Nanobody design against a DUF126 domain-containing protein

The target, a DUF126 domain-containing protein from Pseudomonadota: MQSPTLSLTGGRGMGAPVRGPALVSGQGFGFRYDLDSTTGVISNRDHDLYGEELAGRVLVFTKPKGGMAASWALASLRDRGIAPLAIVFREASPIFAQGALFSGLPIMHMLEGDPCALIRTGDDVALYPTEGRIDIFR

The starting nanobody, numbered sequentially along its chain: QVQLVESGGGLVQSGDSLRLSCTASGRSVSAMLMGWYRQAPGKRRELVADILKGGNTKYADSVKGRFTISRDNTKDTVYLQMNSLKPEDTAVYYCNAEDEELEGEYWGKGTQVTVSS

Predicted starting complex, target first:
């Protein structure tokens, strides 16, 4: 078993373990504010990930934008087959966390250390949400 | 504190038009992302239309060309003009507002729209 280059621990999360390429931002994220829900591409020109596709990636953002309406957008993306693998927030709101749980998307937040600074776009990351751990392989 | 009050729902026949209103208090409608959602019995609540702070609009595919969202900042009111109504449009319609600056999300109590065949 390959040893990770770095692990983040002490987090909180819900959902099944997942592994995949990271997509990292220094900004927050909102499905209604930043995303074209038809294409799964970030459409806000002021976002540092403008033009990026979310599908199949482990997303890392500072905080969520929006509430329960965001959770229904997330379910729609899953039904279209363009959902991300998981979302990691440095901080998360209870309302968004509840919505992500209902959509079945793995979510993590409140890790010891700043995931937005410690994870790089393209890193191979394995998430263990109920253990509160992220393993990074470089 | 932001409050949203919907009005204008009712019972109409297929092909009719109806205009919903959502009046906000506690925060200007121009400062928030405003939208309309609907929930039919036994279904998930779904997006109908959004109007962003800058005025750009977004619509669900099922309502494009028939519904129009608009905003009157002087009355702090967002409207949903619903034309060519179908029985499939029957639902409770909810006004929603999100305010990123104050980190709030607000919902109205909903207004019933029933379209008879």
């Amino acid at each position: 078993m390959q040893s990770p280059t770095l692990s983040l621990t002490g987090g909180r999360g819900m959902g099944a373990p997942v592994r995949g390429p990271a997509l990292v931002s220094g900004q927050g994220f909102g499905f209604r504010y930043d995303l074209d829900s038809t294409t799964g591409v970030i459409s806000n020109r002021d976002h540092d990930l403008y033009g990026e596709e979310l599908a199949g990636r482990v997303l890392v953002f500072t905080k969520p934008k929006g509430g329960m309406a965001a959770s229904w957008a997330l379910a729609s993306l899953r039904d279209r087959g363009i959902a991300p693998l998981a979302i990691v927030f440095r901080e998360a709101s209870p309302i968004f966390a509840q919505g992500a749980l209902f959509s079945g998307l793995p979510i993590m937040h409140m890790l010891e250390g700043d995931p937005c600074a410690l994870i790089r776009t393209g890193d191979d990351v394995a998430l263990y949400p109920t253990e509160g751990r992220i393993d990074i392989f470089r | 504190q932001v409050q949203l009050v919907e009005s204008g729902g009712g019972l109409v026949q297929s092909g009719d038009s109806l205009r919903l209103s959502c009046t906000a208090s506690g925060r200007s409608v121009s400062a928030m992302l405003m939208g309309w959602y609907r929930q039919a019995p036994g279904k998930r609540r779904e997006l109908v239309a959004d109007i962003l702070k800058g005025g750009n609009t977004k619509y669900a595919d099922s309502v494009k060309g028939r519904f129009t969202i608009s905003r009157d900042n002087t009355k702090d009111t967002v409207y949903l003009q619903m034309n060519s109504l179908k029985p499939e449009d029957t639902a409770v319609y909810y006004c929603n507002a999100e305010d990123e600056e104050l980190e709030g999300e607000y919902w109205g109590k909903g207004t019933q729209v029933t379209v008879s065949s």

Every structure here, and every gain, loss or tie, is computed rather than measured.

Problem 1. Say what Ala31 to Ser in the binder's CDR1 and Asp99 to Asn in its CDR3 do to the interaction with the target.

Solution. They are predicted to tighten it, and this variant becomes the incumbent, the best design so far. The starting nanobody cannot be placed reliably on the target. Now the backbone of binder Asn99 hydrogen-bonds to target Tyr33, while Ser31 makes no lasting contact. The trial cannot separate their contributions.

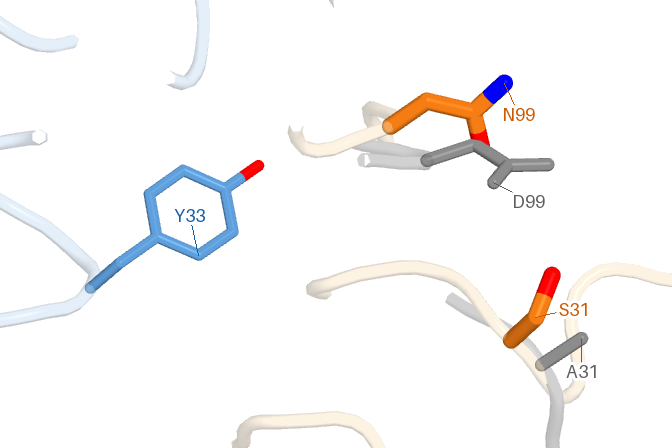
Asp99 to Asn and Ala31 to Ser near target Tyr33, with old side chains gray, new ones orange and target residues blue. In every panel, a dashed line is a polar contact in that particular model; the text follows the consensus of the predictions, so the two can differ.

Problem 2. Should Gly35 to Arg, in CDR1, go into the affinity-maturation round?

Solution. Yes; it is predicted to boost binding and joins the incumbent. Binder Gly35 only grazes target Arg32, and the arginine only grazes target Ala69, so the gain may come from the accompanying shift in pose. Binder Asp50 and Leu52 take over from Leu33 and Tyr37 at target Arg32, and binder Leu47 displaces Tyr37 against target Trp72.

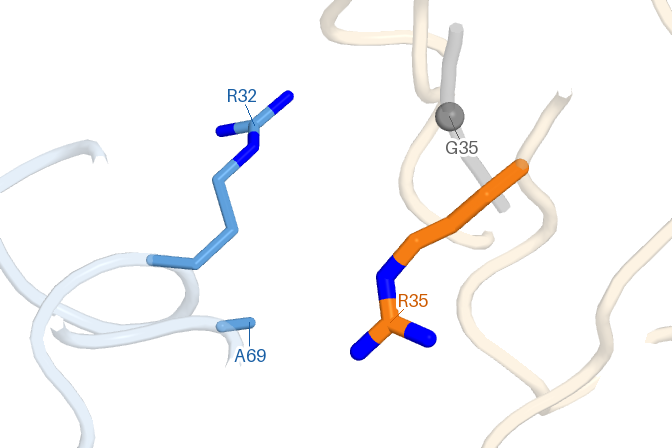
Gly35 to Arg, with target Arg32 and Ala69.

Problem 3. Evaluate the effect of Asp50 to Glu, in CDR2, on affinity.

Solution. Predicted affinity falls sharply, and the incumbent stays. Binder Asp50 lies against target Arg32 and forms a salt bridge with it; with glutamate, no dependable pose emerges. The charge is unchanged, which suggests that the extra methylene spoils the fit.

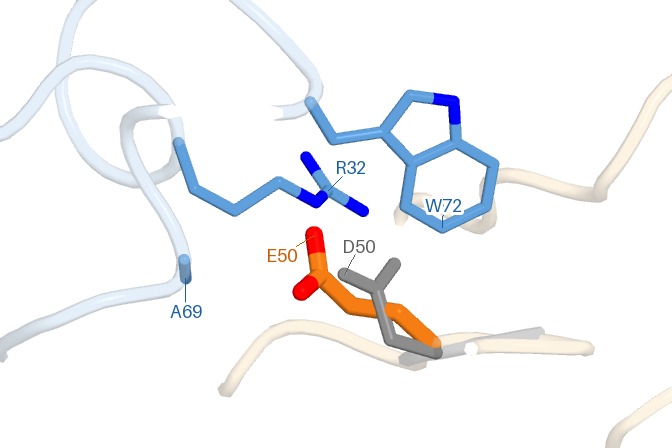
Asp50 to Glu laid onto the earlier pose, with target Arg32, Ala69 and Trp72.

Problem 4. Is the variant with Arg35 to Gly, Gly54 to Asp, Lys58 to Met and Leu102 to Phe predicted to improve on the incumbent?

Solution. Yes, and all four replacements carry forward, undoing the earlier arginine. Neither binder Gly35 nor Asp54 holds a steady contact. In CDR2, Met58 gives up the lysine's hydrogen bond to target Ser37 but still rests on target Arg32 and Trp72, without bringing a positive charge to that arginine.

In CDR3, binder Leu102 meets target Pro64, whereas Phe102 covers target Gly66, Gly67 and Pro94, where exposed loop backbone and a proline plausibly suit a flat ring. Binder Tyr37 also gains target Met68, and binder Glu98 reaches target Gly67 and the backbone of Ala69. The credit belongs to the set.

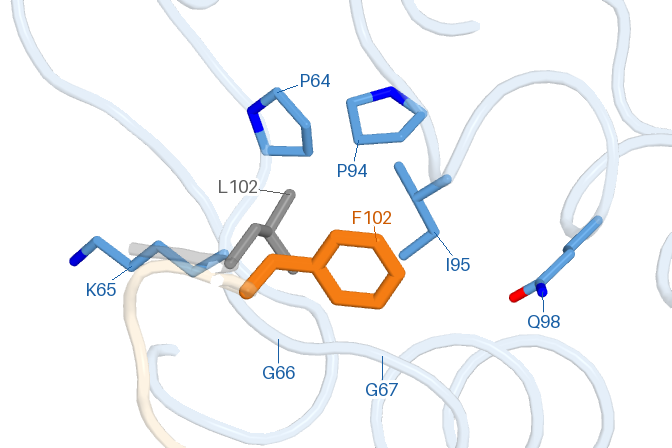
Leu102 to Phe, with target Pro64, Gly66, Gly67 and Pro94.

Problem 5. How do Asn56 to Lys, in CDR2, and Phe102 to Glu change affinity?

Solution. They are expected to lower it greatly, and are dropped. Binder Asn56 hydrogen-bonds to target Arg32; lysine, which that arginine should repel, has no stable contact. Binder Glu102 merely brushes target Gly66, giving up the ring's packing. The pose shifts, and binder Asp50 no longer lies against Arg32.

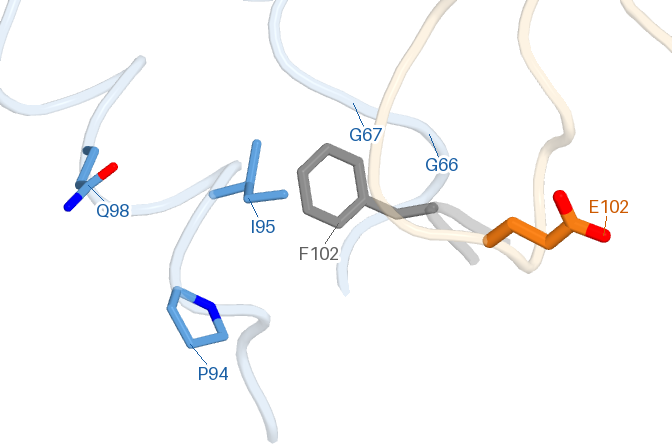
Phe102 to Glu, with target Gly66, Gly67 and Pro94.

Problem 6. Say what Asp50 to Ser, Leu52 to Phe, Glu98 to Gln and Glu100 to Leu do to the interaction.

Solution. They loosen the modelled interaction severely, leaving no reliable pose, so the incumbent stands. In it, binder Glu98 hydrogen-bonds to target Tyr33 and the backbone of Gly67, Met68 and Ala69, while binder Glu100 forms a salt bridge with target Lys65. Neutralizing these and Asp50 probably costs polar anchors, though the larger ring at binder position 52 may also interfere.

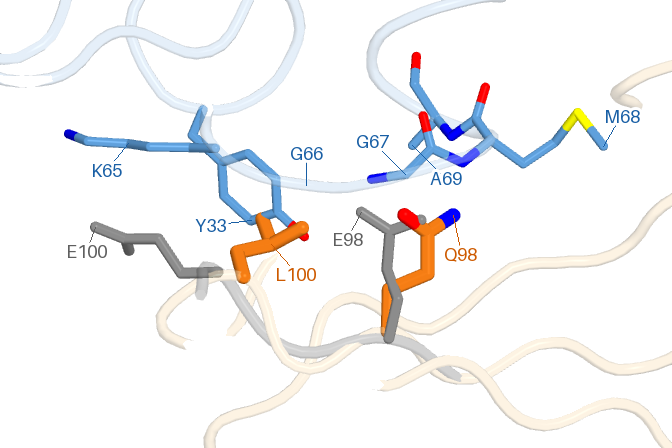
Glu98 to Gln and Glu100 to Leu laid onto the earlier pose, with target Tyr33 and Lys65 through Ala69.

Problem 7. Should the binder replacements Leu33 to Tyr and Phe102 to Tyr go into the maturation round?

Solution. No; they are predicted to undermine binding badly, and the variant cannot be placed with confidence. Binder Leu33 nestles against target Tyr33 and Ala69, where a ring may be too bulky. A hydroxyl at binder position 102 might also fit poorly by target Gly66, Gly67 and Pro94. Either could be responsible.

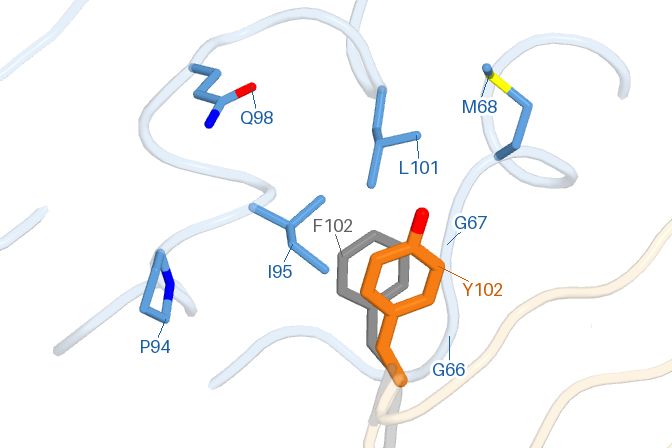
Phe102 to Tyr, with target Gly66, Gly67, Pro94 and Gln98.

Problem 8. Evaluate the effect of Glu98 to Val and Glu100 to Gly on affinity.

Solution. Computed affinity drops steeply, and neither is kept. Binder Val98 still touches target Gly66, but its side chain cannot make glutamate's hydrogen bonds. Binder Gly100 loses the salt bridge to target Lys65 and the backbone hydrogen bond with Gly66. Binder Phe102 also leaves target Gly66 and Gly67, suggesting that the glutamates help hold CDR3 on this loop.

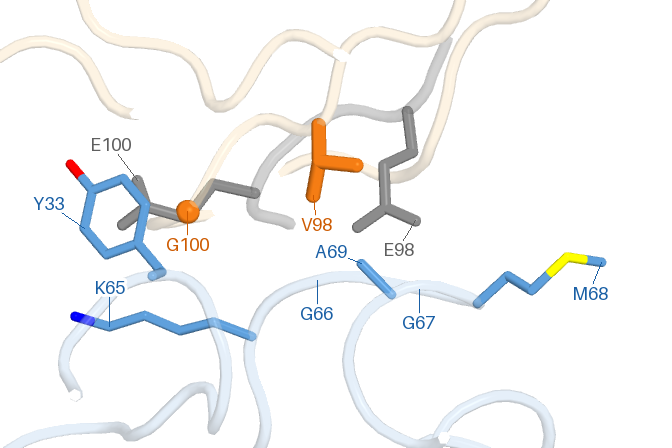
Glu98 to Val and Glu100 to Gly, with target Tyr33 and Lys65 through Ala69.

Problem 9. Is the variant with Leu52 to Ser and Glu101 to Ile predicted to improve on the incumbent?

Solution. No, it is a long step backward. Binder Leu52 sits against target Arg32 and Tyr33, whereas the small serine scarcely reaches Arg32, and binder Asn56 loses a hydrogen bond to that arginine. In CDR3, Ile101 forfeits glutamate's salt bridge with target Lys63. Lost packing and lost charge pairing may both count.

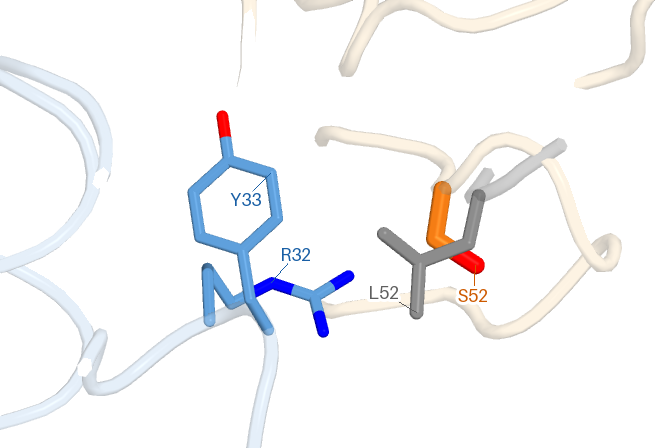
Leu52 to Ser, with target Arg32 and Tyr33.

Problem 10. How do Asp50 to Gln, Leu52 to Ile, Met58 to Gln and Phe102 to Gln change affinity?

Solution. They are predicted to lower it a great deal, and are discarded. In a shifted pose, binder Gln50 trades the salt bridge for hydrogen bonds to target Arg32, and binder Gln58 leaves target Arg32 and Trp72 to hydrogen-bond with Ser37 and the backbone of Leu35. Binder Ile52 and Gln102 hardly touch the target, and Asn56 lets go of Arg32. The new polar contacts apparently cannot repay what is lost.

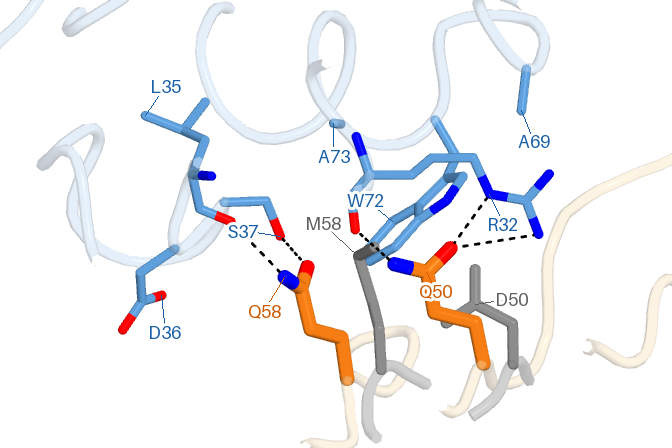
Met58 to Gln and Asp50 to Gln, with target Arg32, Leu35, Ser37 and Trp72.

Problem 11. Say what Leu33 to Ser, Leu52 to Pro, Tyr59 to Met and Asn99 to Gln do to the interaction.

Solution. They loosen it markedly in the prediction, and the incumbent remains. Binder Ser33 meets target Arg32 instead of Tyr33 and Ala69, Pro52 makes no steady contact, and the pose moves. Binder position 59 stays clear of the target, and position 99 only skims it with either residue. Losing the leucines around target Tyr33 is therefore the likelier cause.

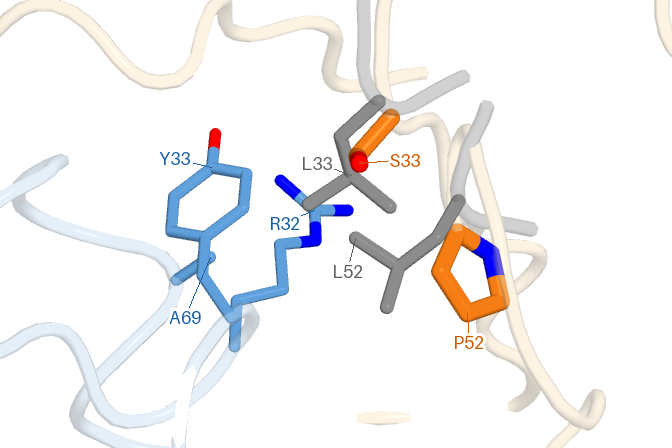
Leu33 to Ser and Leu52 to Pro, with target Arg32, Tyr33 and Ala69.

Problem 12. Should Thr57 to Pro, in CDR2, go into the maturation round?

Solution. It is optional; predicted binding is about the same, and the incumbent keeps threonine. Either residue only brushes target Arg32, so there seems little to lose. Binder Leu33 gains contact with that arginine, to no evident benefit.

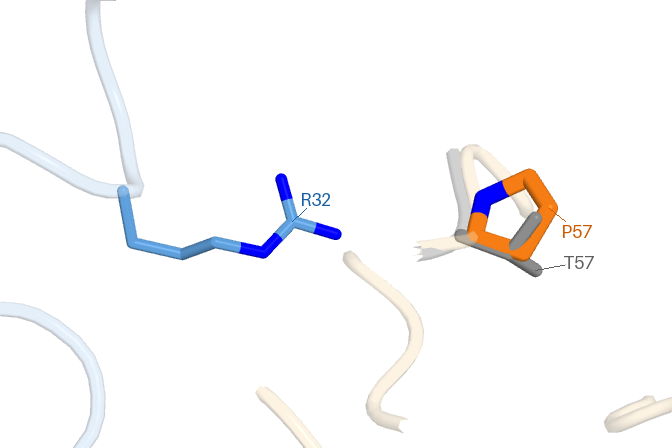
Thr57 to Pro, with target Arg32.

Problem 13. Evaluate the effect of Leu33 to Asp, Asp50 to Glu, Glu98 to Lys and Glu100 to Leu on affinity.

Solution. Predicted affinity decreases greatly, no credible pose remains, and the set is rejected. Binder Glu50 was already damaging alone. In addition, Asp33 puts charge in a hydrophobic contact, Leu100 cannot pair with target Lys65, and Lys98 offers a hydrogen-bond donor where the target's backbone appears to need an acceptor.

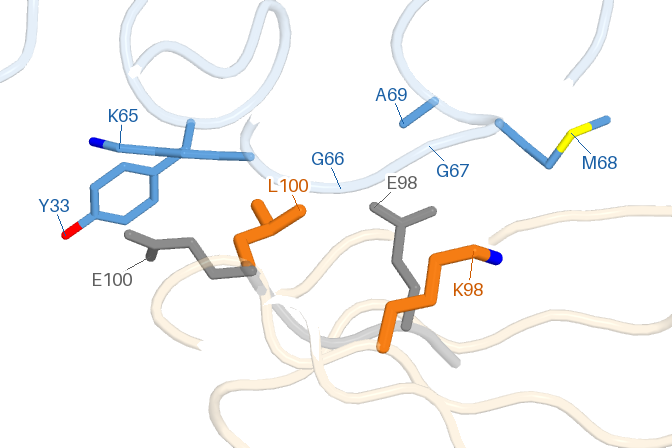
Glu100 to Leu and Glu98 to Lys, with target Tyr33 and Lys65 through Ala69.

Problem 14. Is the variant with Leu33 to Ile, Asp50 to Ser, Leu52 to Tyr and Glu105 to Leu predicted to improve on the incumbent?

Solution. No, it fares far worse and finds no convincing pose. Binder Glu105 only grazes target Met68, so suspicion falls on the others. Binder Ser50 cannot form a salt bridge with target Arg32, and Ile33 and Tyr52 alter the shapes that meet target Tyr33.

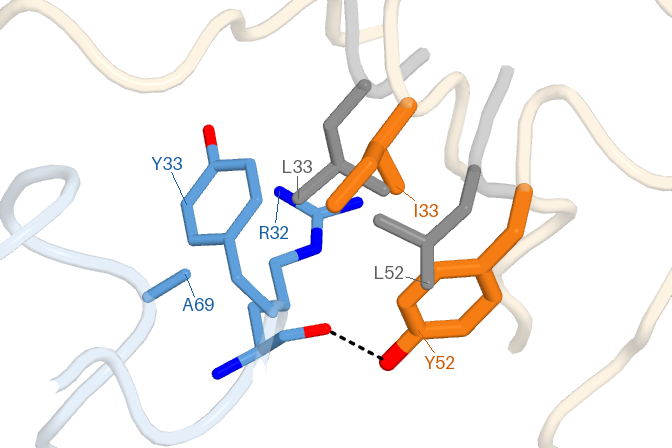
Leu52 to Tyr and Leu33 to Ile, with target Arg32, Tyr33 and Ala69.

Problem 15. How does Glu103 to Asp, in CDR3, change affinity?

Solution. It is expected to leave affinity roughly unchanged, and is not adopted. Neither side chain engages the target steadily. Compare binder position 50, where the same difference in length matters greatly, presumably because that acid has a partner to fit.

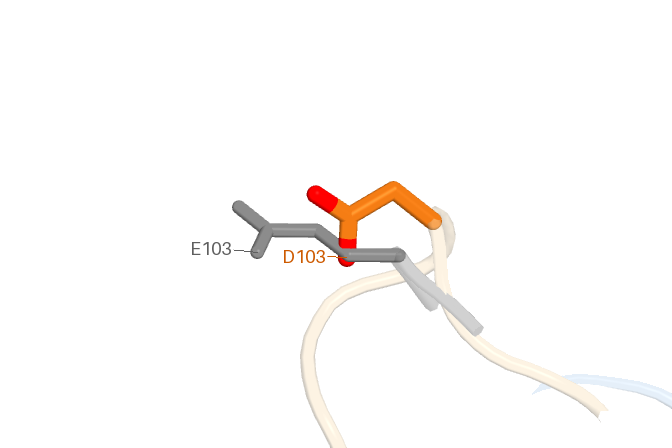
Glu103 to Asp, with no target residue close enough to draw.

Problem 16. Say what Asn99 to Val and Phe102 to Tyr do to the interaction.

Solution. They loosen the predicted interaction drastically, leaving the pose uncertain, and the incumbent holds. Binder Asn99 lightly touches target Tyr33 and Gly66, though a branched valine might reshape CDR3. Binder Tyr102 again accompanies a large loss, hinting that its hydroxyl is unwelcome near target Gly66, Gly67 and Pro94, but it is never tested alone.

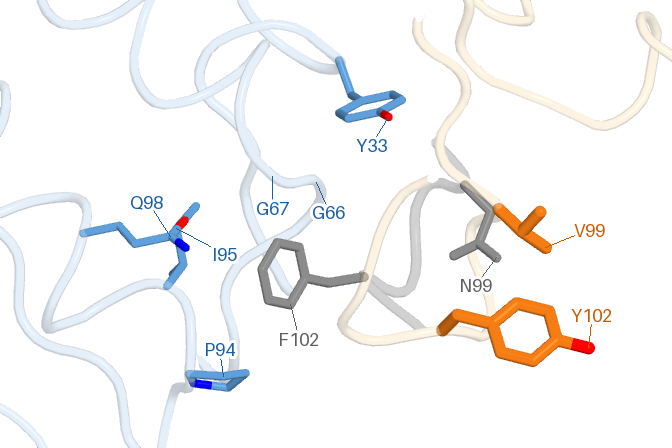
Phe102 to Tyr and Asn99 to Val laid onto the earlier pose, with target Tyr33, Gly66, Gly67 and Pro94.

Problem 17. Should Thr57 to Tyr go into the maturation round?

Solution. No; it is predicted to weaken binding substantially. Binder Thr57 only brushes target Arg32, and tyrosine makes no lasting contact, so local contacts do not explain the loss. Since proline is tolerated, bulk may be what shifts the pose, taking binder Asp50 off its packing with target Arg32, Leu52 off target Tyr33 and Tyr37 off target Met68.

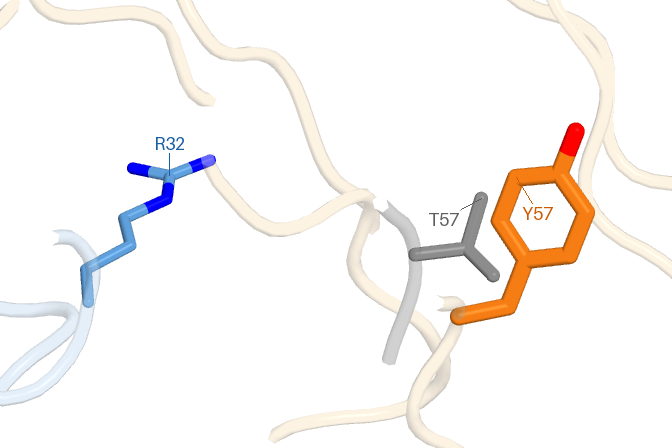
Thr57 to Tyr, with target Arg32.

The best design overall is the incumbent from trial 4, carrying Ala31 to Ser, Gly54 to Asp, Lys58 to Met, Asp99 to Asn and Leu102 to Phe. It is predicted to bind far better than the start, with moderate confidence in its interface.

Its sequence: QVQLVESGGGLVQSGDSLRLSCTASGRSVSSMLMGWYRQAPGKRRELVADILKDGNTMYADSVKGRFTISRDNTKDTVYLQMNSLKPEDTAVYYCNAENEEFEGEYWGKGTQVTVSS

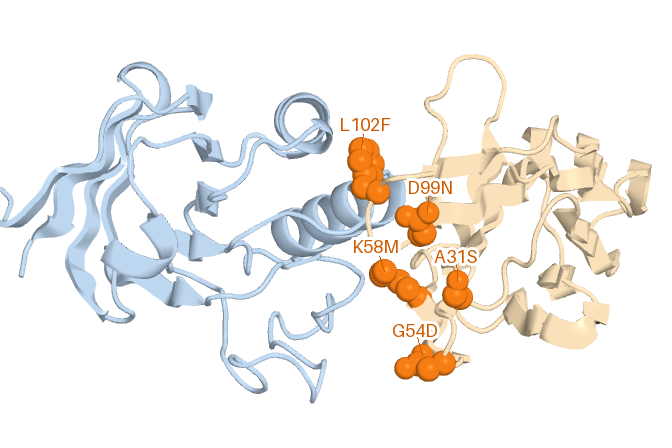
The final complex, with the target pale blue, the binder pale orange and side chains that differ from the start as orange spheres.

Around target Arg32 and Tyr33, the predictions favor a short acid at binder position 50, leucines at 33 and 52, a neutral hydrogen-bonding asparagine at 56, and a methionine at 58 that also reaches target Trp72. Along the target's Lys63 to Ala69 stretch, they favor binder Glu98 for backbone hydrogen bonds, Glu100 and Glu101 for the lysines, and Phe102 over the glycines and Pro94. The binder's framework adds untested contacts: Tyr37 and Trp107 on target Met68, Leu47 on target Trp72, and Arg44 on the target's own Phe102.

The predictions most clearly disfavor lengthening binder Asp50 or putting a bulky ring at position 57. With less certainty, because these replacements come in groups, they also argue against removing the interface acids, resizing the leucines, or exchanging the binder's Met58 and Phe102 for more polar side chains.